# Mutations in a minibinder against a DUF5615 domain

The target was a bacterial DUF5615 domain-containing protein.

Target sequence: MRQNNTLATDFIVISETLNRVIRIEYQKYLYERNLKDDDYKFKEYRDSSDGKEVLNDIHTIVKSKILTKFSIIGKTFQKSDIETFLSVDSLDFSDKAILSLCKESNCILLTNDKDFAESDIEILTSHPVLLKNNE

Starting binder sequence: MKKIKKVIELFLKSLLKMSKKGSVKTFDKILDIIEEAFEEADEIEDKMSSKKKDASKLFAEALEKKLKKLNKELEDQ

Predicted starting complex, target first:
Amino acid sequence: MRQNNTLATDFIVISETLNRVIRIEYQKYLYERNLKDDDYKFKEYRDSSDGKEVLNDIHTIVKSKILTKFSIIGKTFQKSDIETFLSVDSLDFSDKAILSLCKESNCILLTNDKDFAESDIEILTSHPVLLKNNE
Amino acid sequence: MKKIKKVIELFLKSLLKMSKKGSVKTFDKILDIIEEAFEEADEIEDKMSSKKKDASKLFAEALEKKLKKLNKELEDQ
Repeated sequence: MRQNNTLATDFIVISETLNRVIRIEYQKYLYERNLKDDDYKFKEYRDSSDGKEVLNDIHTIVKSKILTKFSIIGKTFQKSDIETFLSVDSLDFSDKAILSLCKESNCILLTNDKDFAESDIEILTSHPVLLKNNE
Repeated sequence: MKKIKKVIELFLKSLLKMSKKGSVKTFDKILDIIEEAFEEADEIEDKMSSKKKDASKLFAEALEKKLKKLNKELEDQ
């Protein structure tokens, strides 16, 4: 019998991804111009014409490739959920929220983070692909 | 009807470490690779009469292969 699989993501994953992409572009901007964080703050970059153009490009990619091809899952997080996420363990706060979403939506989580190894949901993993931050 | 959904959280985080070529283009390529791997796994499942392989495992295998190729291309610049 054939399985019916879909791709899914959520607000937390999208938000973290967008923040990381723009932060990497900011660091690249600093590196290329031999600047330090104190010389040119992230907010100054983000509000600049260069930063705004990069943000527009990132948003266009999300619209054209994530929103068209992924289901968006979500849940209402209650105070009791938040209290559960505030424990100090190998998973951070947002990881616990993602795990909670996967449980409620009956999702298989695709991750290479070993911290999820003790979770009680089905984990799918592949070999890690690392982009080295050399030089 | 059973649906299996995948939340792709850490591949994006792991693959978006700093790059000299810029993270926006890498982000774009990673999304293309995810779609390609998913479509490839779907096609293989449709064509196979055997139920030996899970579609999720086929997807993970295709994804690993394509991401290794991307990483090699980024190293070669």

All structures were computed models of the binder with its target, and every binding outcome is a prediction rather than a measurement.

## 1. Phe27Arg and Asp28Glu

Phe27Arg and Asp28Glu, in the binder's second helix, were predicted to weaken binding greatly. Phe27 had rested against target Val21, Ile61, Val62 and Ile66, while Asp28 formed a salt bridge with target Lys65. The mutant could not be placed reliably, perhaps because this hydrophobic patch tolerates a charge poorly. The starting design remained the template.

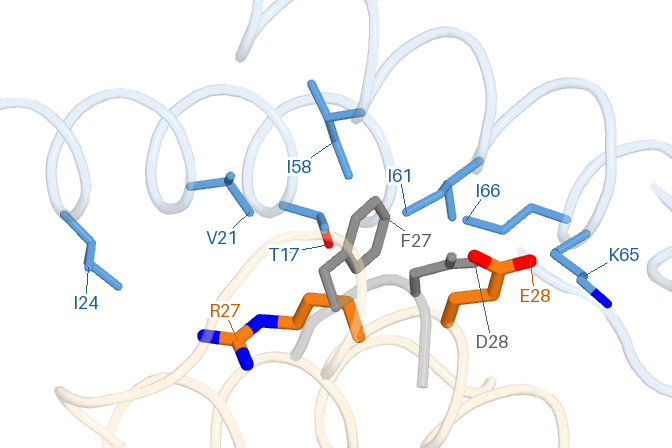
Phe27Arg and Asp28Glu near target Val21, Ile61, Lys65 and Ile66, with old side chains gray, new ones orange and target residues blue. Throughout, dashed lines are the polar contacts of just the one model drawn; the description keeps to bonds found in a majority of the models.

## 2. Leu15Gln

Leu15Gln, in the first helix, was expected to make little difference and was not kept. The leucine had only grazed target Leu131, and the glutamine grazed target Asn112, so little contact was at stake.

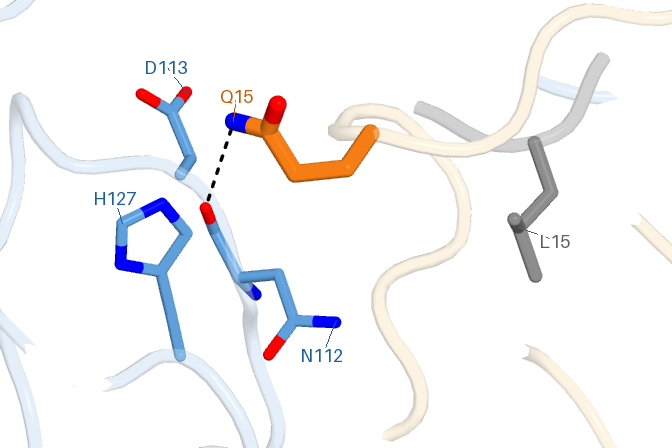
Leu15Gln near target Asn112, Asp113 and His127, with the old binder overlaid on the new pose.

## 3. Ala60His

Ala60His, in the third helix, was expected to hurt and was discarded. Histidine retained alanine's contact with target Leu124, reached target Leu131 and hydrogen-bonded to the backbone of target Thr125. These added contacts did not explain the loss.

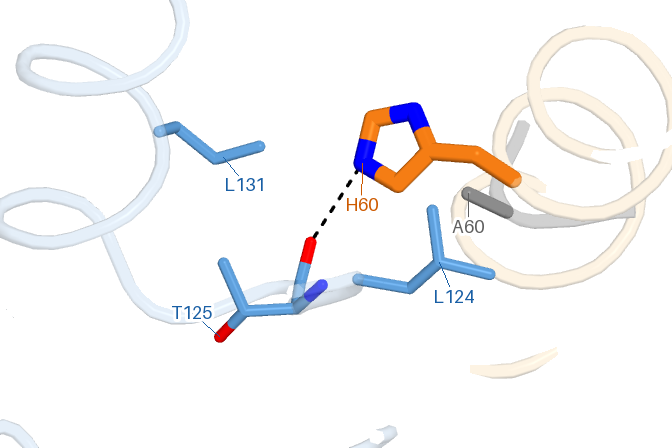
Ala60His beside target Leu124, Thr125 and Leu131.

## 4. Lys13Pro

Lys13Pro, in the first helix, was predicted to strengthen binding and became the template. Proline still touched target Glu16, but the salt bridge to it and a backbone hydrogen bond to target Arg20 disappeared. The pose shifted, and binder Lys5 and Lys6 gained contacts with target Asn4, Asn5 and Ile108. Proline restricts the backbone and often suits the start of a helix, which may have favored the new arrangement.

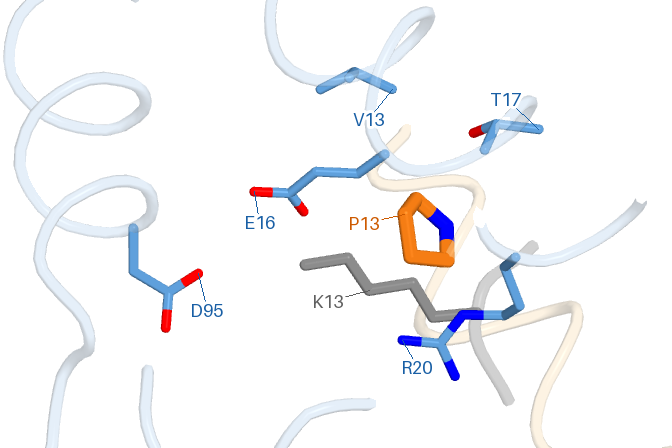
Lys13Pro near target Val13, Glu16, Thr17 and Arg20.

## 5. Ile8Tyr and Ser56Ala

Ile8Tyr, in the binder's strand, and Ser56Ala, in its third helix, left predicted binding about the same. Tyrosine preserved the backbone pairing with target Thr6 and Ala8 and exchanged contact with target Leu110 for Leu7, Ile108 and Leu124. Alanine settled against target Leu124, which serine had only brushed. Neither was adopted at this step.

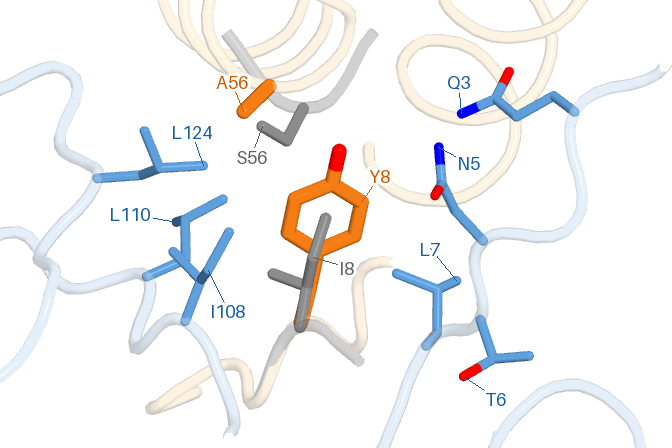
Ile8Tyr and Ser56Ala near target Leu7, Ile108, Leu110 and Leu124.

## 6. Ile8Tyr and Phe11His

Together, Ile8Tyr and Phe11His were expected to help, and both entered the template. Tyr8 again reached target Ile108 and Leu124. In the loop after the strand, His11 gave up phenylalanine's contacts with target Val13 and Ile98, stayed against target Phe116 and added a hydrogen bond to target Thr111. A polar ring may suit this partly polar site, although histidine was not tested alone.

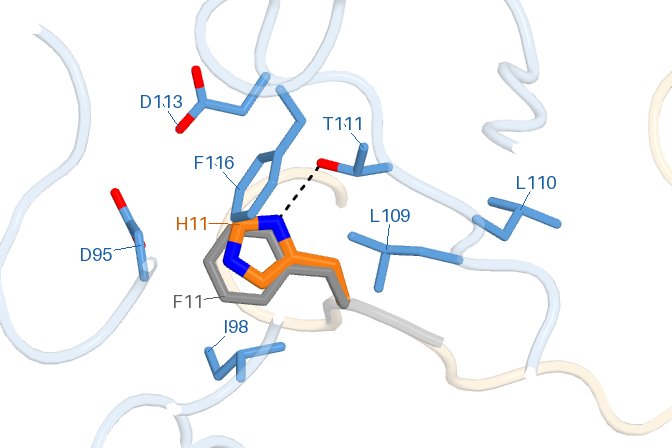
Phe11His near target Ile98, Leu110, Thr111 and Phe116.

## 7. Glu9Ile and His11Gln

Glu9Ile in the strand and His11Gln just beyond it were predicted to weaken binding and were dropped. Isoleucine removed a like-charge approach to target Asp10 and reached target Ile73 and Leu101. Glutamine hydrogen-bonded to target Asp95 as well as Thr111. These apparent gains came with the loss of a backbone bond between binder Leu10 and target Ala8, suggesting poorer strand pairing.

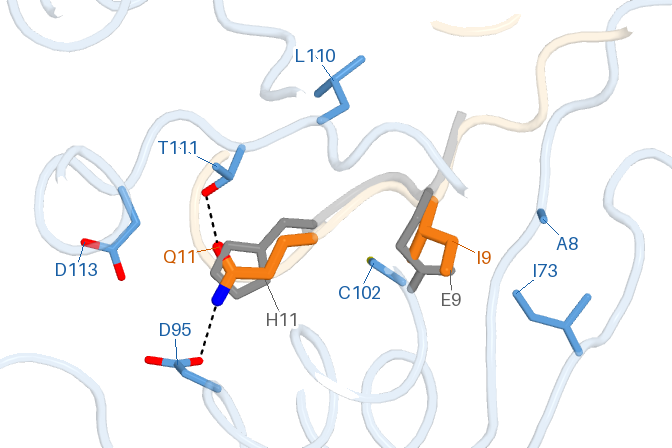
Glu9Ile and His11Gln near target Ala8, Ile73, Asp95 and Thr111.

## 8. Val7Glu

The strand mutation Val7Glu had little predicted effect, so valine stayed. Glutamate added hydrogen bonds to target Thr6 and Ser71, while contact with target Cys107 and backbone pairing with target Ile108 persisted. The backbone seemed to matter more here than the side chain.

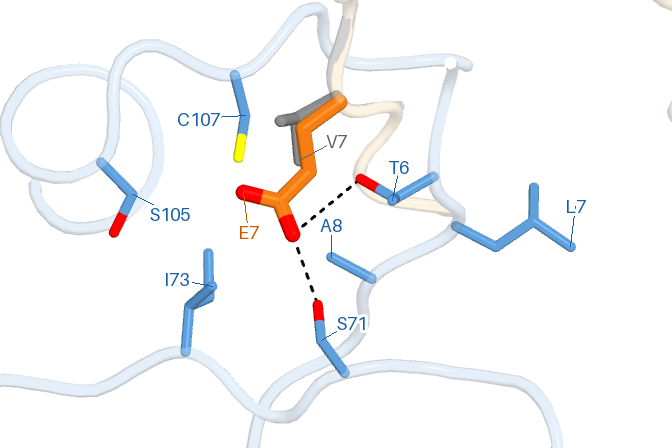
Val7Glu near target Thr6, Ser71 and Cys107.

## 9. Met18Ala, Phe59Leu and Lys68Asp

Met18Ala, Phe59Leu and Lys68Asp were collectively expected to hurt, and the template was unchanged. Loop position 18 and third-helix position 68 had no consistent target contact before or after. Also in the third helix, Phe59 had lain against target Leu7 and Leu110, whereas the smaller leucine met only target Leu124. Lost hydrophobic coverage was a plausible cause.

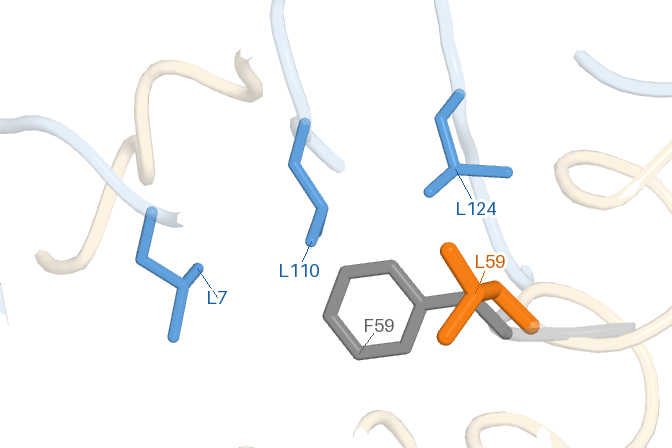
Phe59Leu near target Leu7, Leu110 and Leu124.

## 10. Lys6Pro

Lys6Pro, at the start of the strand, was predicted to weaken binding and was rejected. Proline retained the pairing with target Thr6 and contact with target Ile108, but a backbone hydrogen bond to target Asn5 was lost. Proline's lack of an amide hydrogen probably accounted for this.

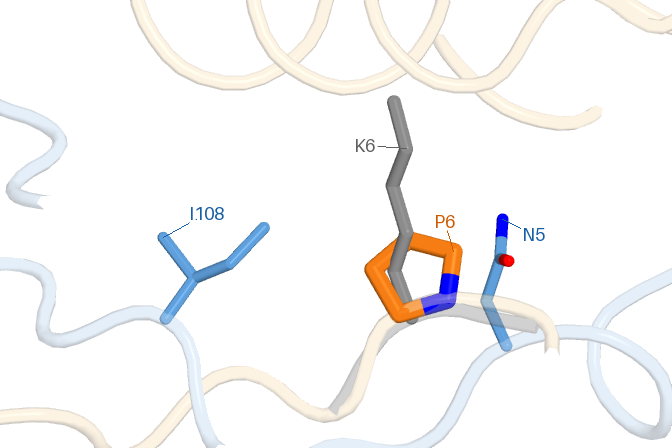
Lys6Pro beside target Asn5 and Ile108.

## 11. Lys5Glu, Leu10Phe and Asp46Asn

The combination of Lys5Glu, Leu10Phe and Asp46Asn was expected to hurt and was set aside. In the strand, phenylalanine touched the same target residues as leucine: Leu7, Phe70 and Leu110. Loop position 5 lost target Thr6, and second-helix position 46 lost target Arg2, possibly because asparagine lacks the complementary charge. No single cause could be identified.

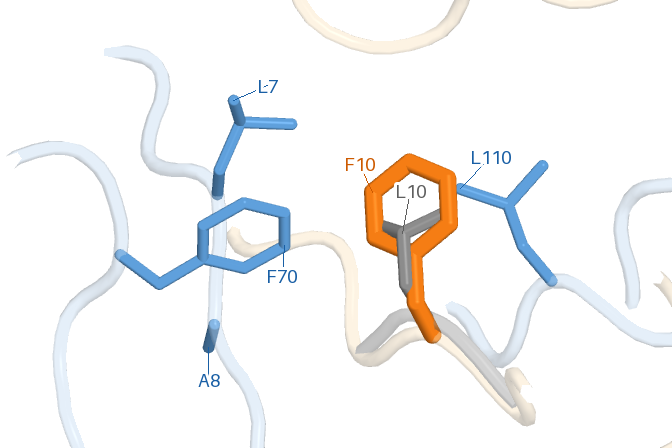
Leu10Phe among target Leu7, Ala8, Phe70 and Leu110.

## 12. Glu9Phe, Phe38Leu and Asp42Asn

Glu9Phe, Phe38Leu and Asp42Asn were predicted to strengthen binding, and all three joined the template. In the strand, Phe9 removed the like-charge approach to target Asp10 and extended into a largely hydrophobic pocket including target Val13, Ile73, Ile98 and Cys107. In the second helix, Leu38 preserved contacts with target Asn5 through Leu7, and Asn42 added a hydrogen bond to the backbone of target Asn5. Both pocket filling and hydrogen bonding may have contributed.

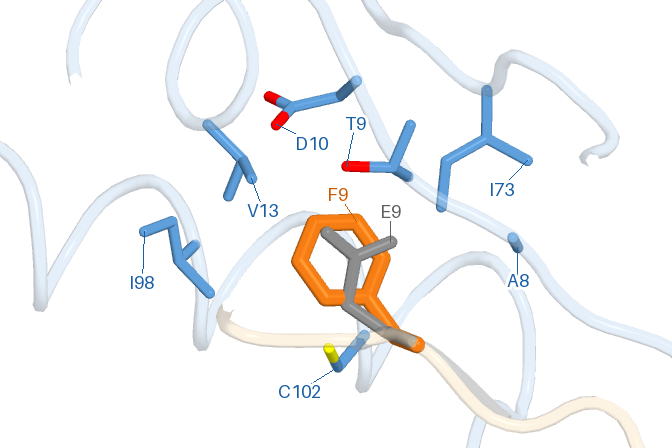
Glu9Phe among target Asp10, Val13, Ile73, Ile98 and Cys102.

## 13. Val7Glu

On the updated template, Val7Glu was again expected neither to help nor to hurt, and was not retained. Glutamate once more hydrogen-bonded to target Thr6 and Ser71 with the backbone pairing intact, supporting the view that this position was tolerant.

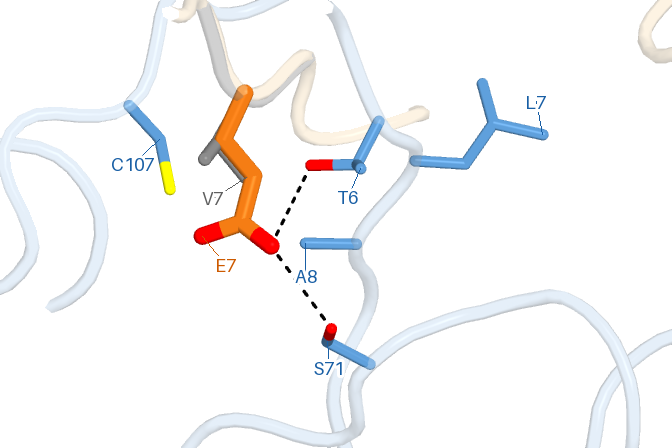
Val7Glu near target Thr6, Ala8, Ser71 and Cys107.

## 14. Leu10Pro, Leu31Ala and Asp46Arg

Binding was predicted to weaken sharply with Leu10Pro, Leu31Ala and Asp46Arg, which were discarded. The pose shifted, and Pro10 lost leucine's hydrophobic partners and its backbone bond to target Ala8, meeting target Ile98 and Leu109 instead. In the second helix, Ala31 no longer reached target Ile66, and Arg46 placed a positive charge beside target Arg2. Disrupted strand pairing was one likely cause.

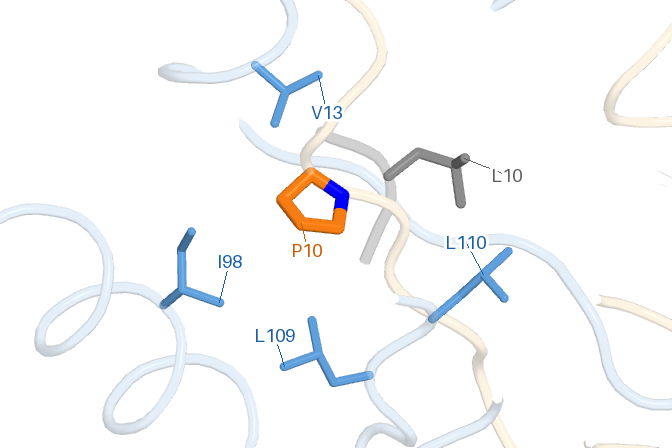
Leu10Pro near target Ile98, Leu109 and Leu110, with the old binder overlaid on the new pose.

## 15. Tyr8Trp, Leu10Phe and Glu64Lys

Tyr8Trp, Leu10Phe and Glu64Lys were expected to hurt considerably and were not kept. Both strand residues retained their partners, and Trp8 added a hydrogen bond to target Asn5, but binder Lys6 lost its own. In the third helix, position 64 moved from target Ser126 and His127 to Leu124 and Leu131. The larger rings may have crowded the strand, though the contacts did not explain so large a loss.

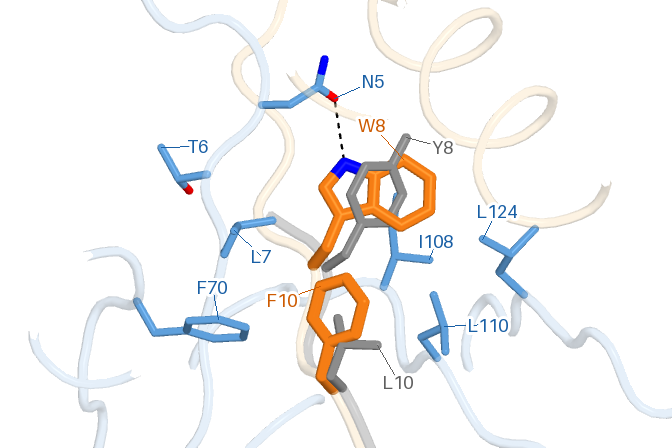
Tyr8Trp and Leu10Phe near target Asn5, Leu7, Phe70 and Ile108.

## 16. Lys3Arg and Phe59Tyr

Predicted binding was essentially unchanged by Lys3Arg and Phe59Tyr, and the template stood. Either residue at loop position 3 only skimmed target Gln3. Tyr59 traded target Leu7 for Leu124 but, unlike the earlier leucine, still reached target Leu110, suggesting that either aromatic ring could serve.

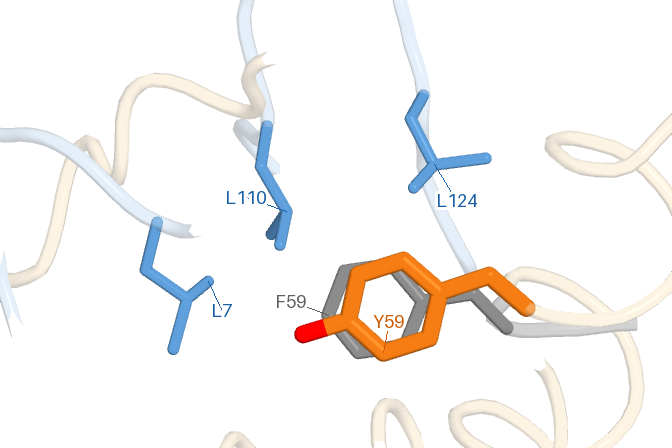
Phe59Tyr near target Leu7, Leu110 and Leu124.

## 17. Val24Pro, Asn42Phe and Glu75Lys

Val24Pro, Asn42Phe and Glu75Lys were predicted to weaken binding and were left out. At the start of the second helix, Pro24 gained contacts with target Val21, Val54 and Asp57 but lost a backbone hydrogen bond to target Glu25. Phe42 lost asparagine's hydrogen bonds to target Asn5, while third-helix position 75 made no lasting contact in either form. Added nonpolar contact apparently did not compensate for the missing bonds.

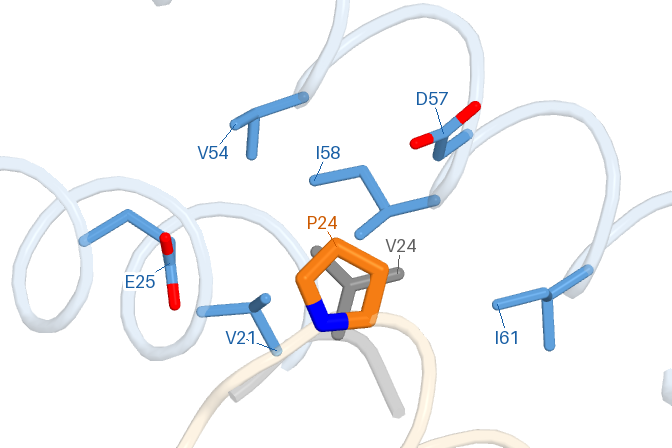
Val24Pro near target Val21, Glu25, Val54 and Ile58.

## 18. Leu10Phe, Asp32Glu and Glu45Leu

Leu10Phe, Asp32Glu and Glu45Leu were expected to hurt badly and were rejected. Phe10 again kept leucine's partners. In the second helix, Glu32 lost the salt bridge to target Lys65, and Leu45 touched target Gln3 instead of hydrogen-bonding to target Asn5. Binder Asn42 also lost its bond to that asparagine's backbone. These polar losses may have contributed, although every variant containing Phe10 had fared poorly.

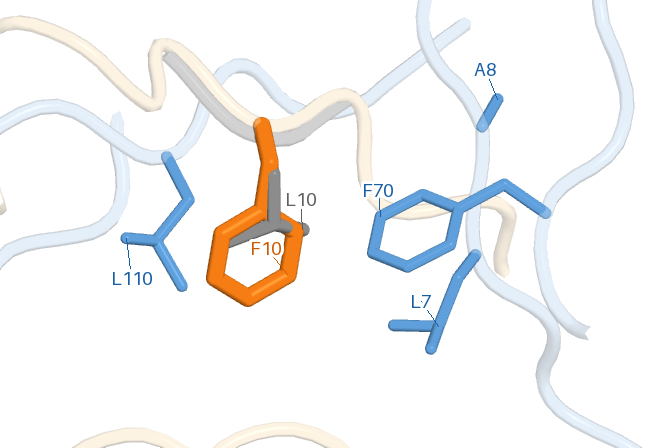
Leu10Phe beside target Leu7, Phe70 and Leu110.

## The final design and what the predictions favored

The best design came from step 12 and carried Ile8Tyr, Glu9Phe, Phe11His, Lys13Pro, Phe38Leu and Asp42Asn. Its interface was modeled with confidence, and it was predicted to bind far more strongly than the starting design.

Final binder sequence: MKKIKKVYFLHLPSLLKMSKKGSVKTFDKILDIIEEALEEANEIEDKMSSKKKDASKLFAEALEKKLKKLNKELEDQ

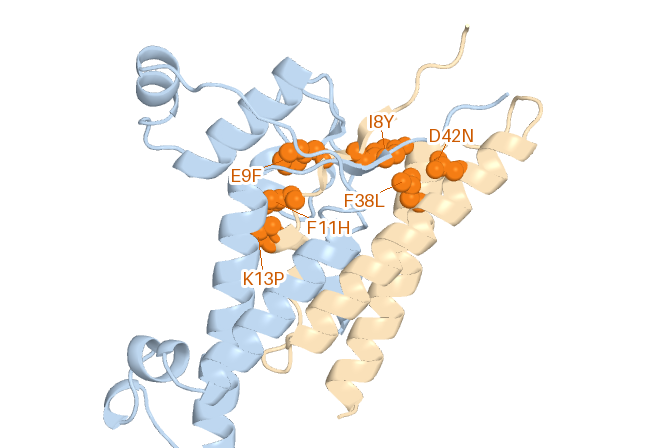
The final complex, with the target pale blue, the binder pale orange and side chains differing from the start shown as orange spheres.

The predictions favored a binder strand, spanning roughly positions 6 to 11, paired through its backbone with target Thr6, Ala8, Ile108 and Leu110. The preferred combination had tyrosine at 8, phenylalanine in the hydrophobic pocket at 9, leucine at 10 and histidine at 11 beside target Thr111, followed by proline at 13. Position 7 accepted valine or glutamate.

On the binder's helices, the models favored aromatic residues at 27 and 59 and leucine at 31 against hydrophobic target surfaces, with small alanine at 60. Acidic residues at 28, 32 and 35 complemented target Lys65 and Lys69, and polar residues at 42 and 45 hydrogen-bonded to target Asn5.

The predictions argued against proline at 6 and histidine at 60. They also disfavored proline at 10 or 24, phenylalanine at 10, arginine at 27 and nonpolar residues at 42 or 45, although these were tested only alongside other mutations.